Interviewer: The target is a surface antigen domain-containing protein from Limoniibacter endophyticus: MSVMGSAKQPPVDTDVRTGAVVSSSPAVDSAASSDMFTIRNAVTSTDLEQAAVQPLAWANAETGSRGIIEKIQQYEEQNRLCRKFEVLRESYKGVAMFDGDACVANNGEWMVRRFEQR

The starting binder is a nanobody: QVQLQESGGGLVQAGGSLRLSCAASERISSSKVMGWFRQGPGKEREFAAAIYILLGFTYYADSVKGRFTISRDNDKNTVYLQMNSLKPDDTAVYYCAAVTEFISQSELKPSGFDYWGQGTQVTVSS

Where do they meet?

Designer: On target strands that carry hydrophobic Ile68, Leu88, Val95 and Met97 alongside charged Arg66, Glu70 and Glu90, with Pro55 and Lys71 in loops. Numbering is sequential along each chain, not an antibody scheme. Every structure and binding outcome here is computed rather than measured.

Interviewer: The first step is Q105E, in CDR3. What happens?

Designer: Predicted binding is greatly reduced. The binder's Gln105 rests against target Val95, pairs with it backbone to backbone, and adds a side-chain hydrogen bond to that backbone. Glutamate yields no reliable pose, perhaps because it brings a charge and cannot donate that bond.

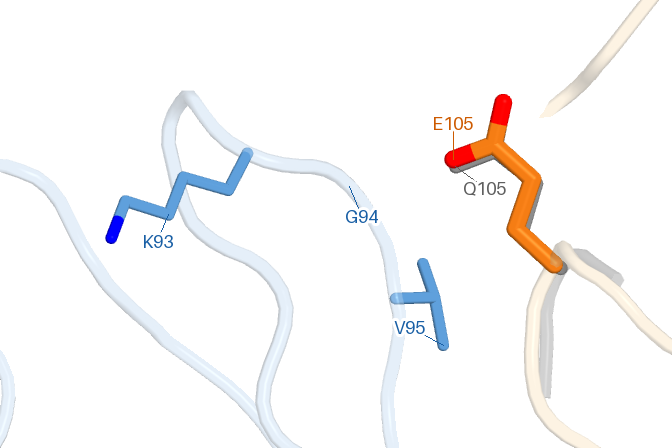
Q105E near target Lys93, Gly94 and Val95, with the old side chain gray, the new one orange and target residues blue. Each close-up shows one of several predicted models, with close polar atoms joined by dashes; the text goes by what most predictions agree on, which may be fewer bonds.

Interviewer: What about F57G, in CDR2?

Designer: Predicted binding is essentially unchanged, so the parent, our best design so far, stays. The binder's Phe57 lies against target Arg66 and Glu90. Glycine hardly reaches them, but binder Leu55 gains a backbone hydrogen bond to Arg66, which may offset the loss.

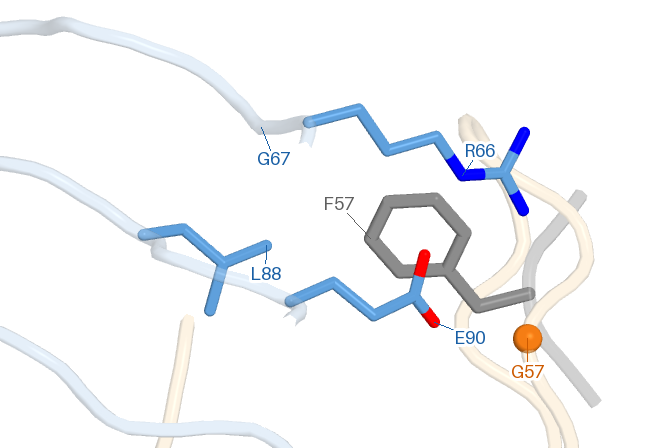
F57G beside target Arg66 and Glu90.

Interviewer: And F57Y?

Designer: That variant is predicted to bind far more weakly. It adds only a hydroxyl to the ring beside target Arg66 and Glu90, yet no convincing complex emerges. There may be no room for a longer side chain.

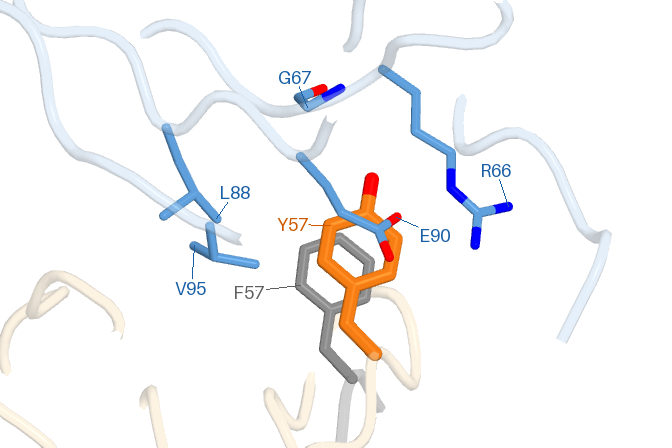
F57Y with target Arg66, Glu90 and Val95.

Interviewer: How does L55F fare in the same loop?

Designer: It is expected to be a much weaker binder. The parent's Leu55 nestles against target Gly67 and Ile68, where a rigid ring may fit poorly. The variant's placement is uncertain.

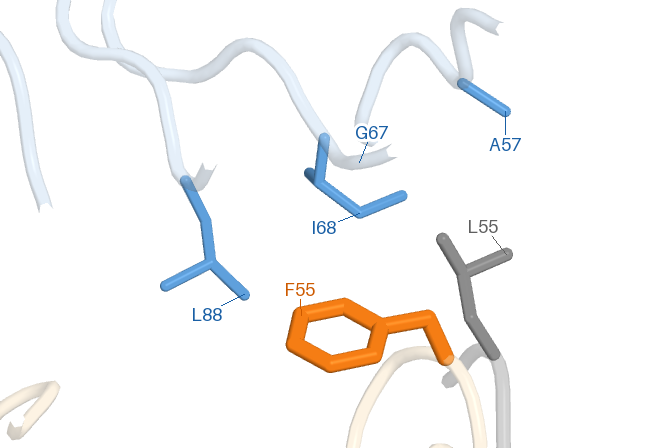
L55F near target Gly67, Ile68 and Leu88.

Interviewer: What does E101Y do in CDR3?

Designer: It sharply reduces predicted binding. The binder's Glu101 forms a salt bridge with target Lys71, although it also sits near the like charge of target Glu70. Tyrosine gives no dependable pose, suggesting that the lost bridge or added bulk outweighs any relief from repulsion.

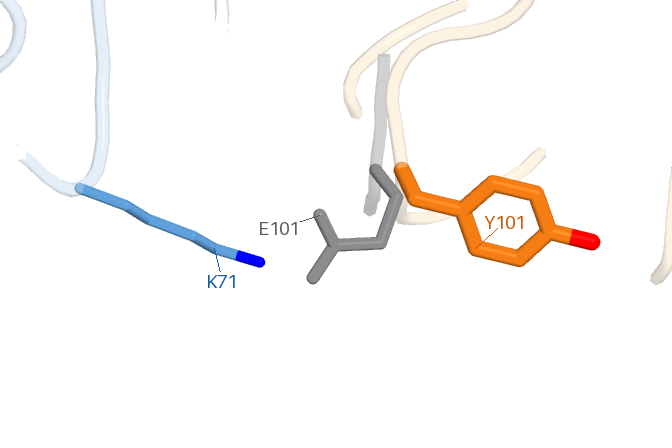
E101Y beside target Lys71.

Interviewer: Back in CDR2, what about L55Y?

Designer: Predicted binding falls steeply. As with phenylalanine, no trustworthy pose replaces leucine's fit against target Gly67 and Ile68. Both results point to the aromatic ring as the difficulty.

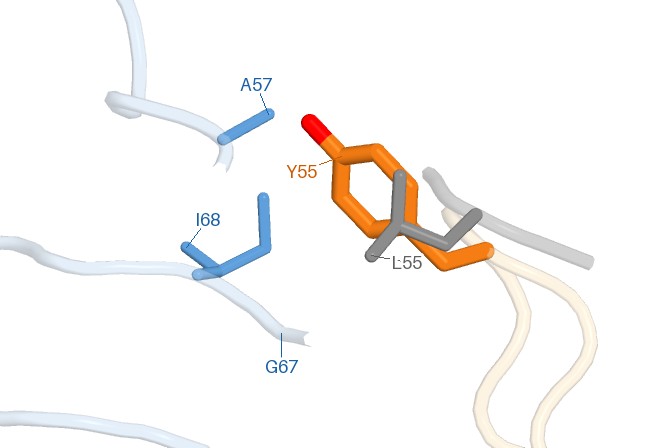
L55Y near target Ala57, Gly67 and Ile68.

Interviewer: And the neighboring mutation, L54D?

Designer: It is predicted to bind much more weakly. The binder's Leu54 covers target Pro55 and Ile68, and the aspartate variant cannot be placed reliably. Burying a charge against those nonpolar residues is probably costly.

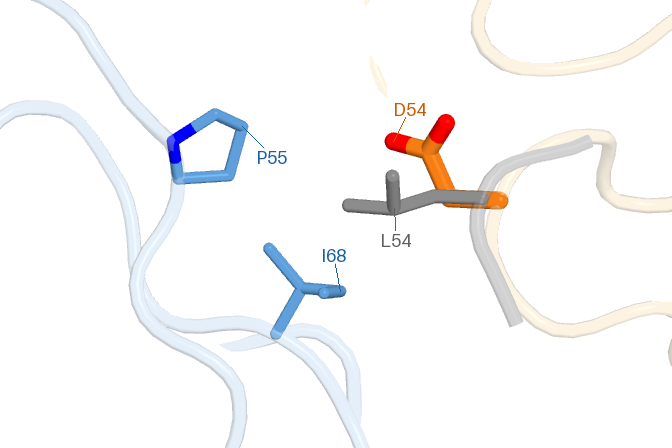
L54D beside target Pro55 and Ile68.

Interviewer: What comes of E101N?

Designer: Predicted binding is reduced, though less than with tyrosine. Asparagine gives up the salt bridge to target Lys71 and finds no lasting contact. Since this small replacement also costs something, the charge itself seems useful.

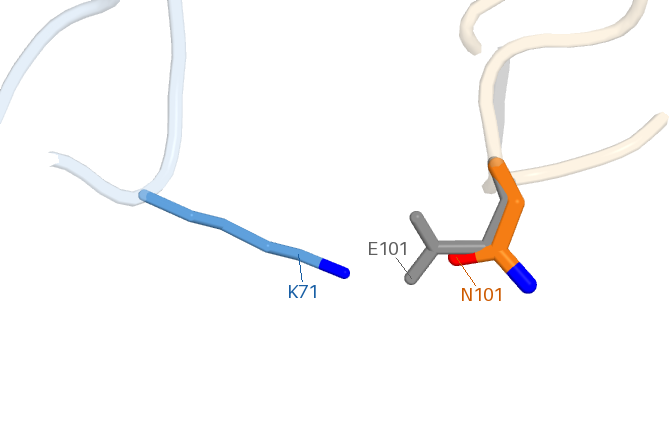
E101N beside target Lys71.

Interviewer: The next step is Y52G, in CDR2.

Designer: A far weaker binder is expected. The parent's Tyr52 presses against target Leu88 and Val95. Glycine leaves the pose unresolved, plausibly because it removes that packing and loosens the loop.

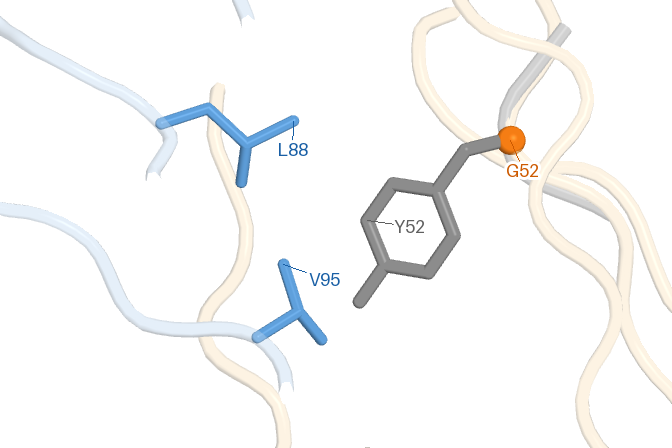
Y52G laid onto the earlier design's pose, with target Leu88 and Val95.

Interviewer: And Y52F?

Designer: Predicted binding is again greatly reduced, with no reliable pose. Phenylalanine keeps a ring that could cover target Leu88 and Val95, so the contacts don't explain this. The hydroxyl apparently matters.

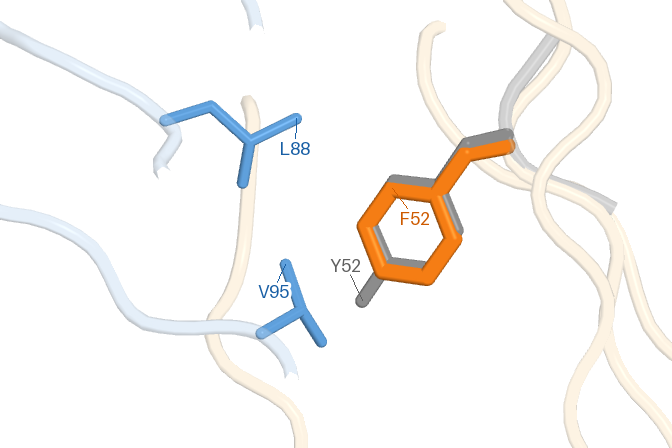
Y52F beside target Leu88 and Val95.

Interviewer: How about Q105I?

Designer: It is predicted to bind far more weakly. Isoleucine might seem a good partner for target Val95, but its side chain cannot hydrogen-bond to the backbone there, and no clear pose results. Together with glutamate, it suggests that glutamine's amide is what counts.

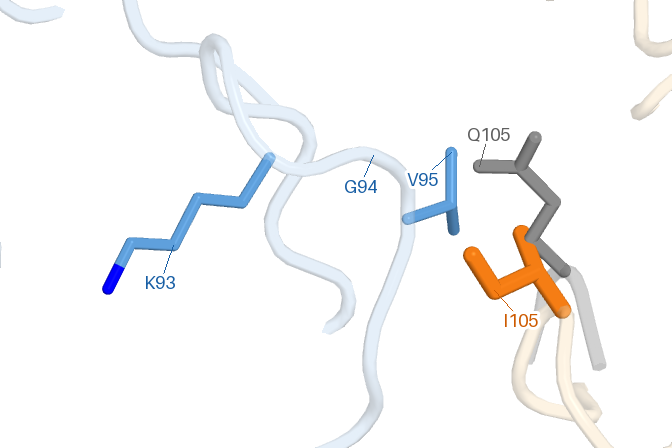
Q105I near target Lys93, Gly94 and Val95.

Interviewer: What does K32R do in CDR1?

Designer: Predicted binding is improved, and this becomes the parent. Lysine and arginine both form a salt bridge with target Glu70, but arginine's broad, flat charged group may meet the carboxylate better. The gain comes even though binder Glu101 now lies near another like charge, target Glu86.

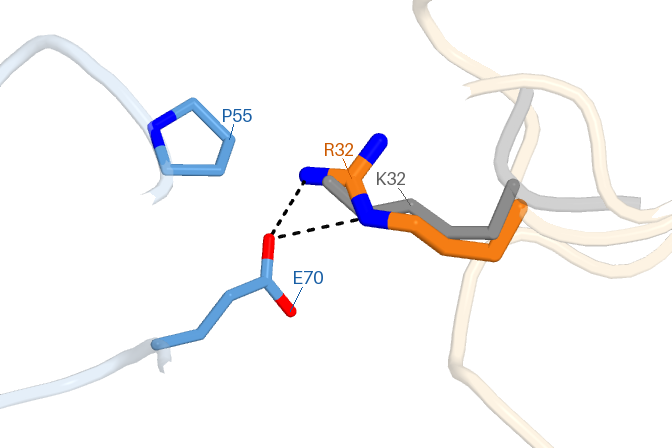
K32R with target Pro55 and Glu70.

Interviewer: On that parent, what about F57S?

Designer: It is predicted to bind more tightly, so Ser57 is carried forward with Arg32. Where phenylalanine only leaned on target Arg66 and Glu90, serine hydrogen-bonds to both. The binder's Leu55 also gains a backbone hydrogen bond to Arg66, plus packing against target Arg66 and Leu88. Glycine allowed that backbone bond on the earlier parent without a net gain, so serine's own bonds may make the difference.

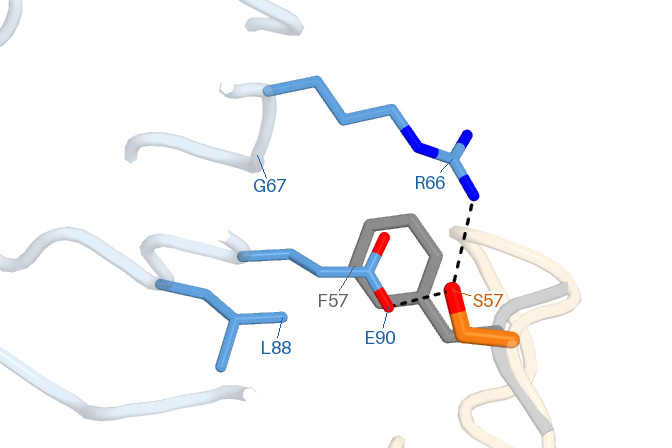
F57S near target Arg66, Leu88 and Glu90.

Interviewer: What happens with F102I, in CDR3?

Designer: Predicted binding drops sharply. The binder's Phe102 touches target Ile68, Glu70, Leu88 and Met97. Isoleucine keeps the others but misses Ile68, and binder Ser104 loses its hydrogen bond to the Met97 backbone. The branched side chain may shift the loop.

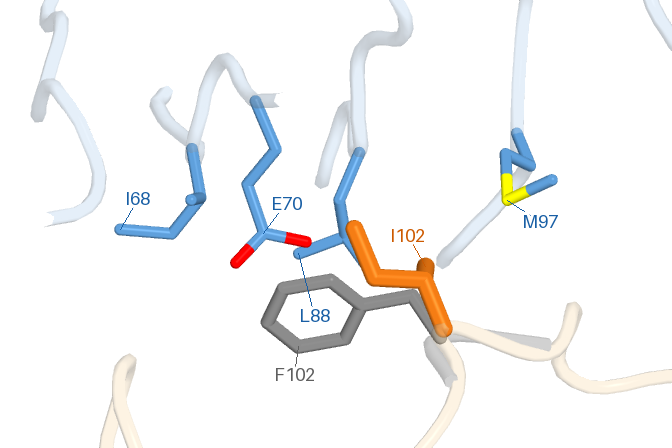
F102I among target Ile68, Glu70, Leu88 and Met97.

Interviewer: And F102N?

Designer: This is expected to be a stronger binder, and Asn102 joins the parent. Asparagine still lies against target Leu88 and Met97, and now hydrogen-bonds to target Glu70. It also misses target Ile68, so that loss alone is unlikely to explain isoleucine's result. Giving Glu70 a polar partner while preserving binder Ser104's bond probably matters more.

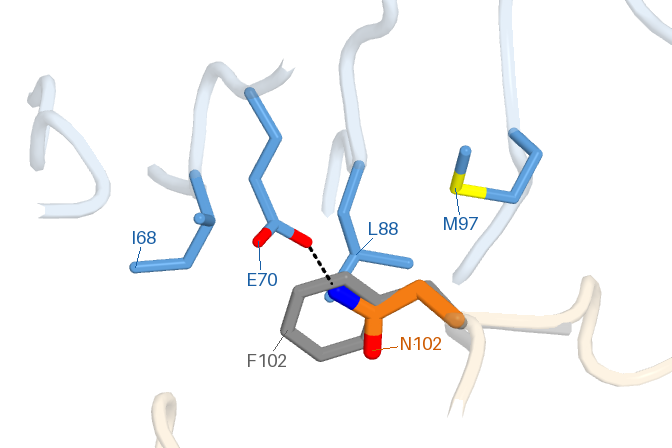
F102N among target Ile68, Glu70, Leu88 and Met97.

Interviewer: How does L55W fare?

Designer: Predicted binding is greatly reduced, and the parent stays. Tryptophan keeps leucine's packing against target Arg66, Gly67, Ile68 and Leu88, but loses the backbone hydrogen bond to Arg66 and the contact with target Glu90. Binder Ser104's bond to target Met97 goes too, as though the bulky ring displaces the nanobody.

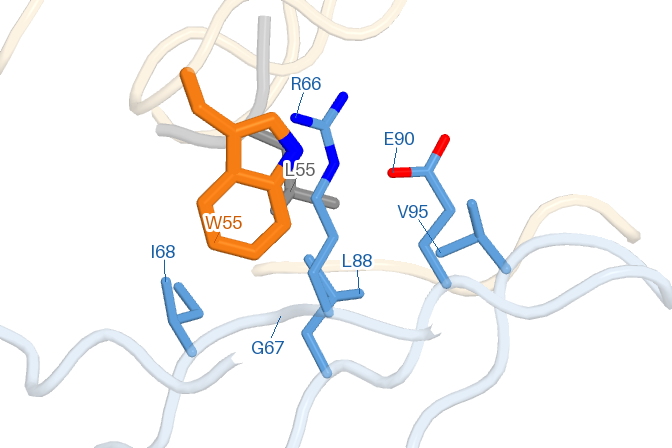
L55W near target Arg66, Gly67, Ile68 and Leu88.

Interviewer: Which design comes out best overall?

Designer: The one carrying K32R, F57S and F102N, which is predicted to bind far more tightly than the start: QVQLQESGGGLVQAGGSLRLSCAASERISSSRVMGWFRQGPGKEREFAAAIYILLGSTYYADSVKGRFTISRDNDKNTVYLQMNSLKPDDTAVYYCAAVTENISQSELKPSGFDYWGQGTQVTVSS

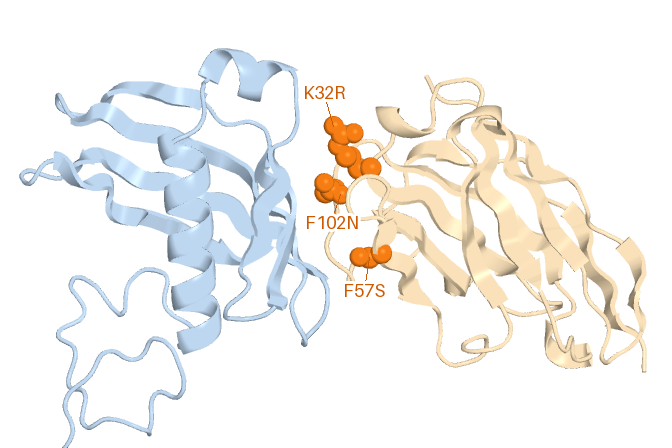
The whole final complex, with the target pale blue, the binder pale orange and side chains that differ from the start as orange spheres.

Interviewer: So what does this target want from a binder?

Designer: The predictions favor close hydrophobic packing, with polar partners for the target's charges. In CDR2, Tyr52, Leu54 and Leu55 cover the target surface around Pro55, Ile68, Leu88 and Val95. A small, polar Ser57 bonds to target Arg66 and Glu90, and binder Tyr59, never varied, also bonds to Glu90.

Target Glu70 is best served by the binder's positive Arg32 and the amide of Asn102, and target Lys71 by the binder's acidic Glu101. In CDR3, Gln105 and the unvaried Ser104 hold the target backbone at Val95 and Met97, respectively.

On the binder, the predictions argue against aromatics at 55, aspartate at 54, tyrosine at 57 and isoleucine at 102. They also disfavor giving up the hydroxyl of Tyr52, the charge of Glu101 or the amide of Gln105, even for a similar-looking side chain.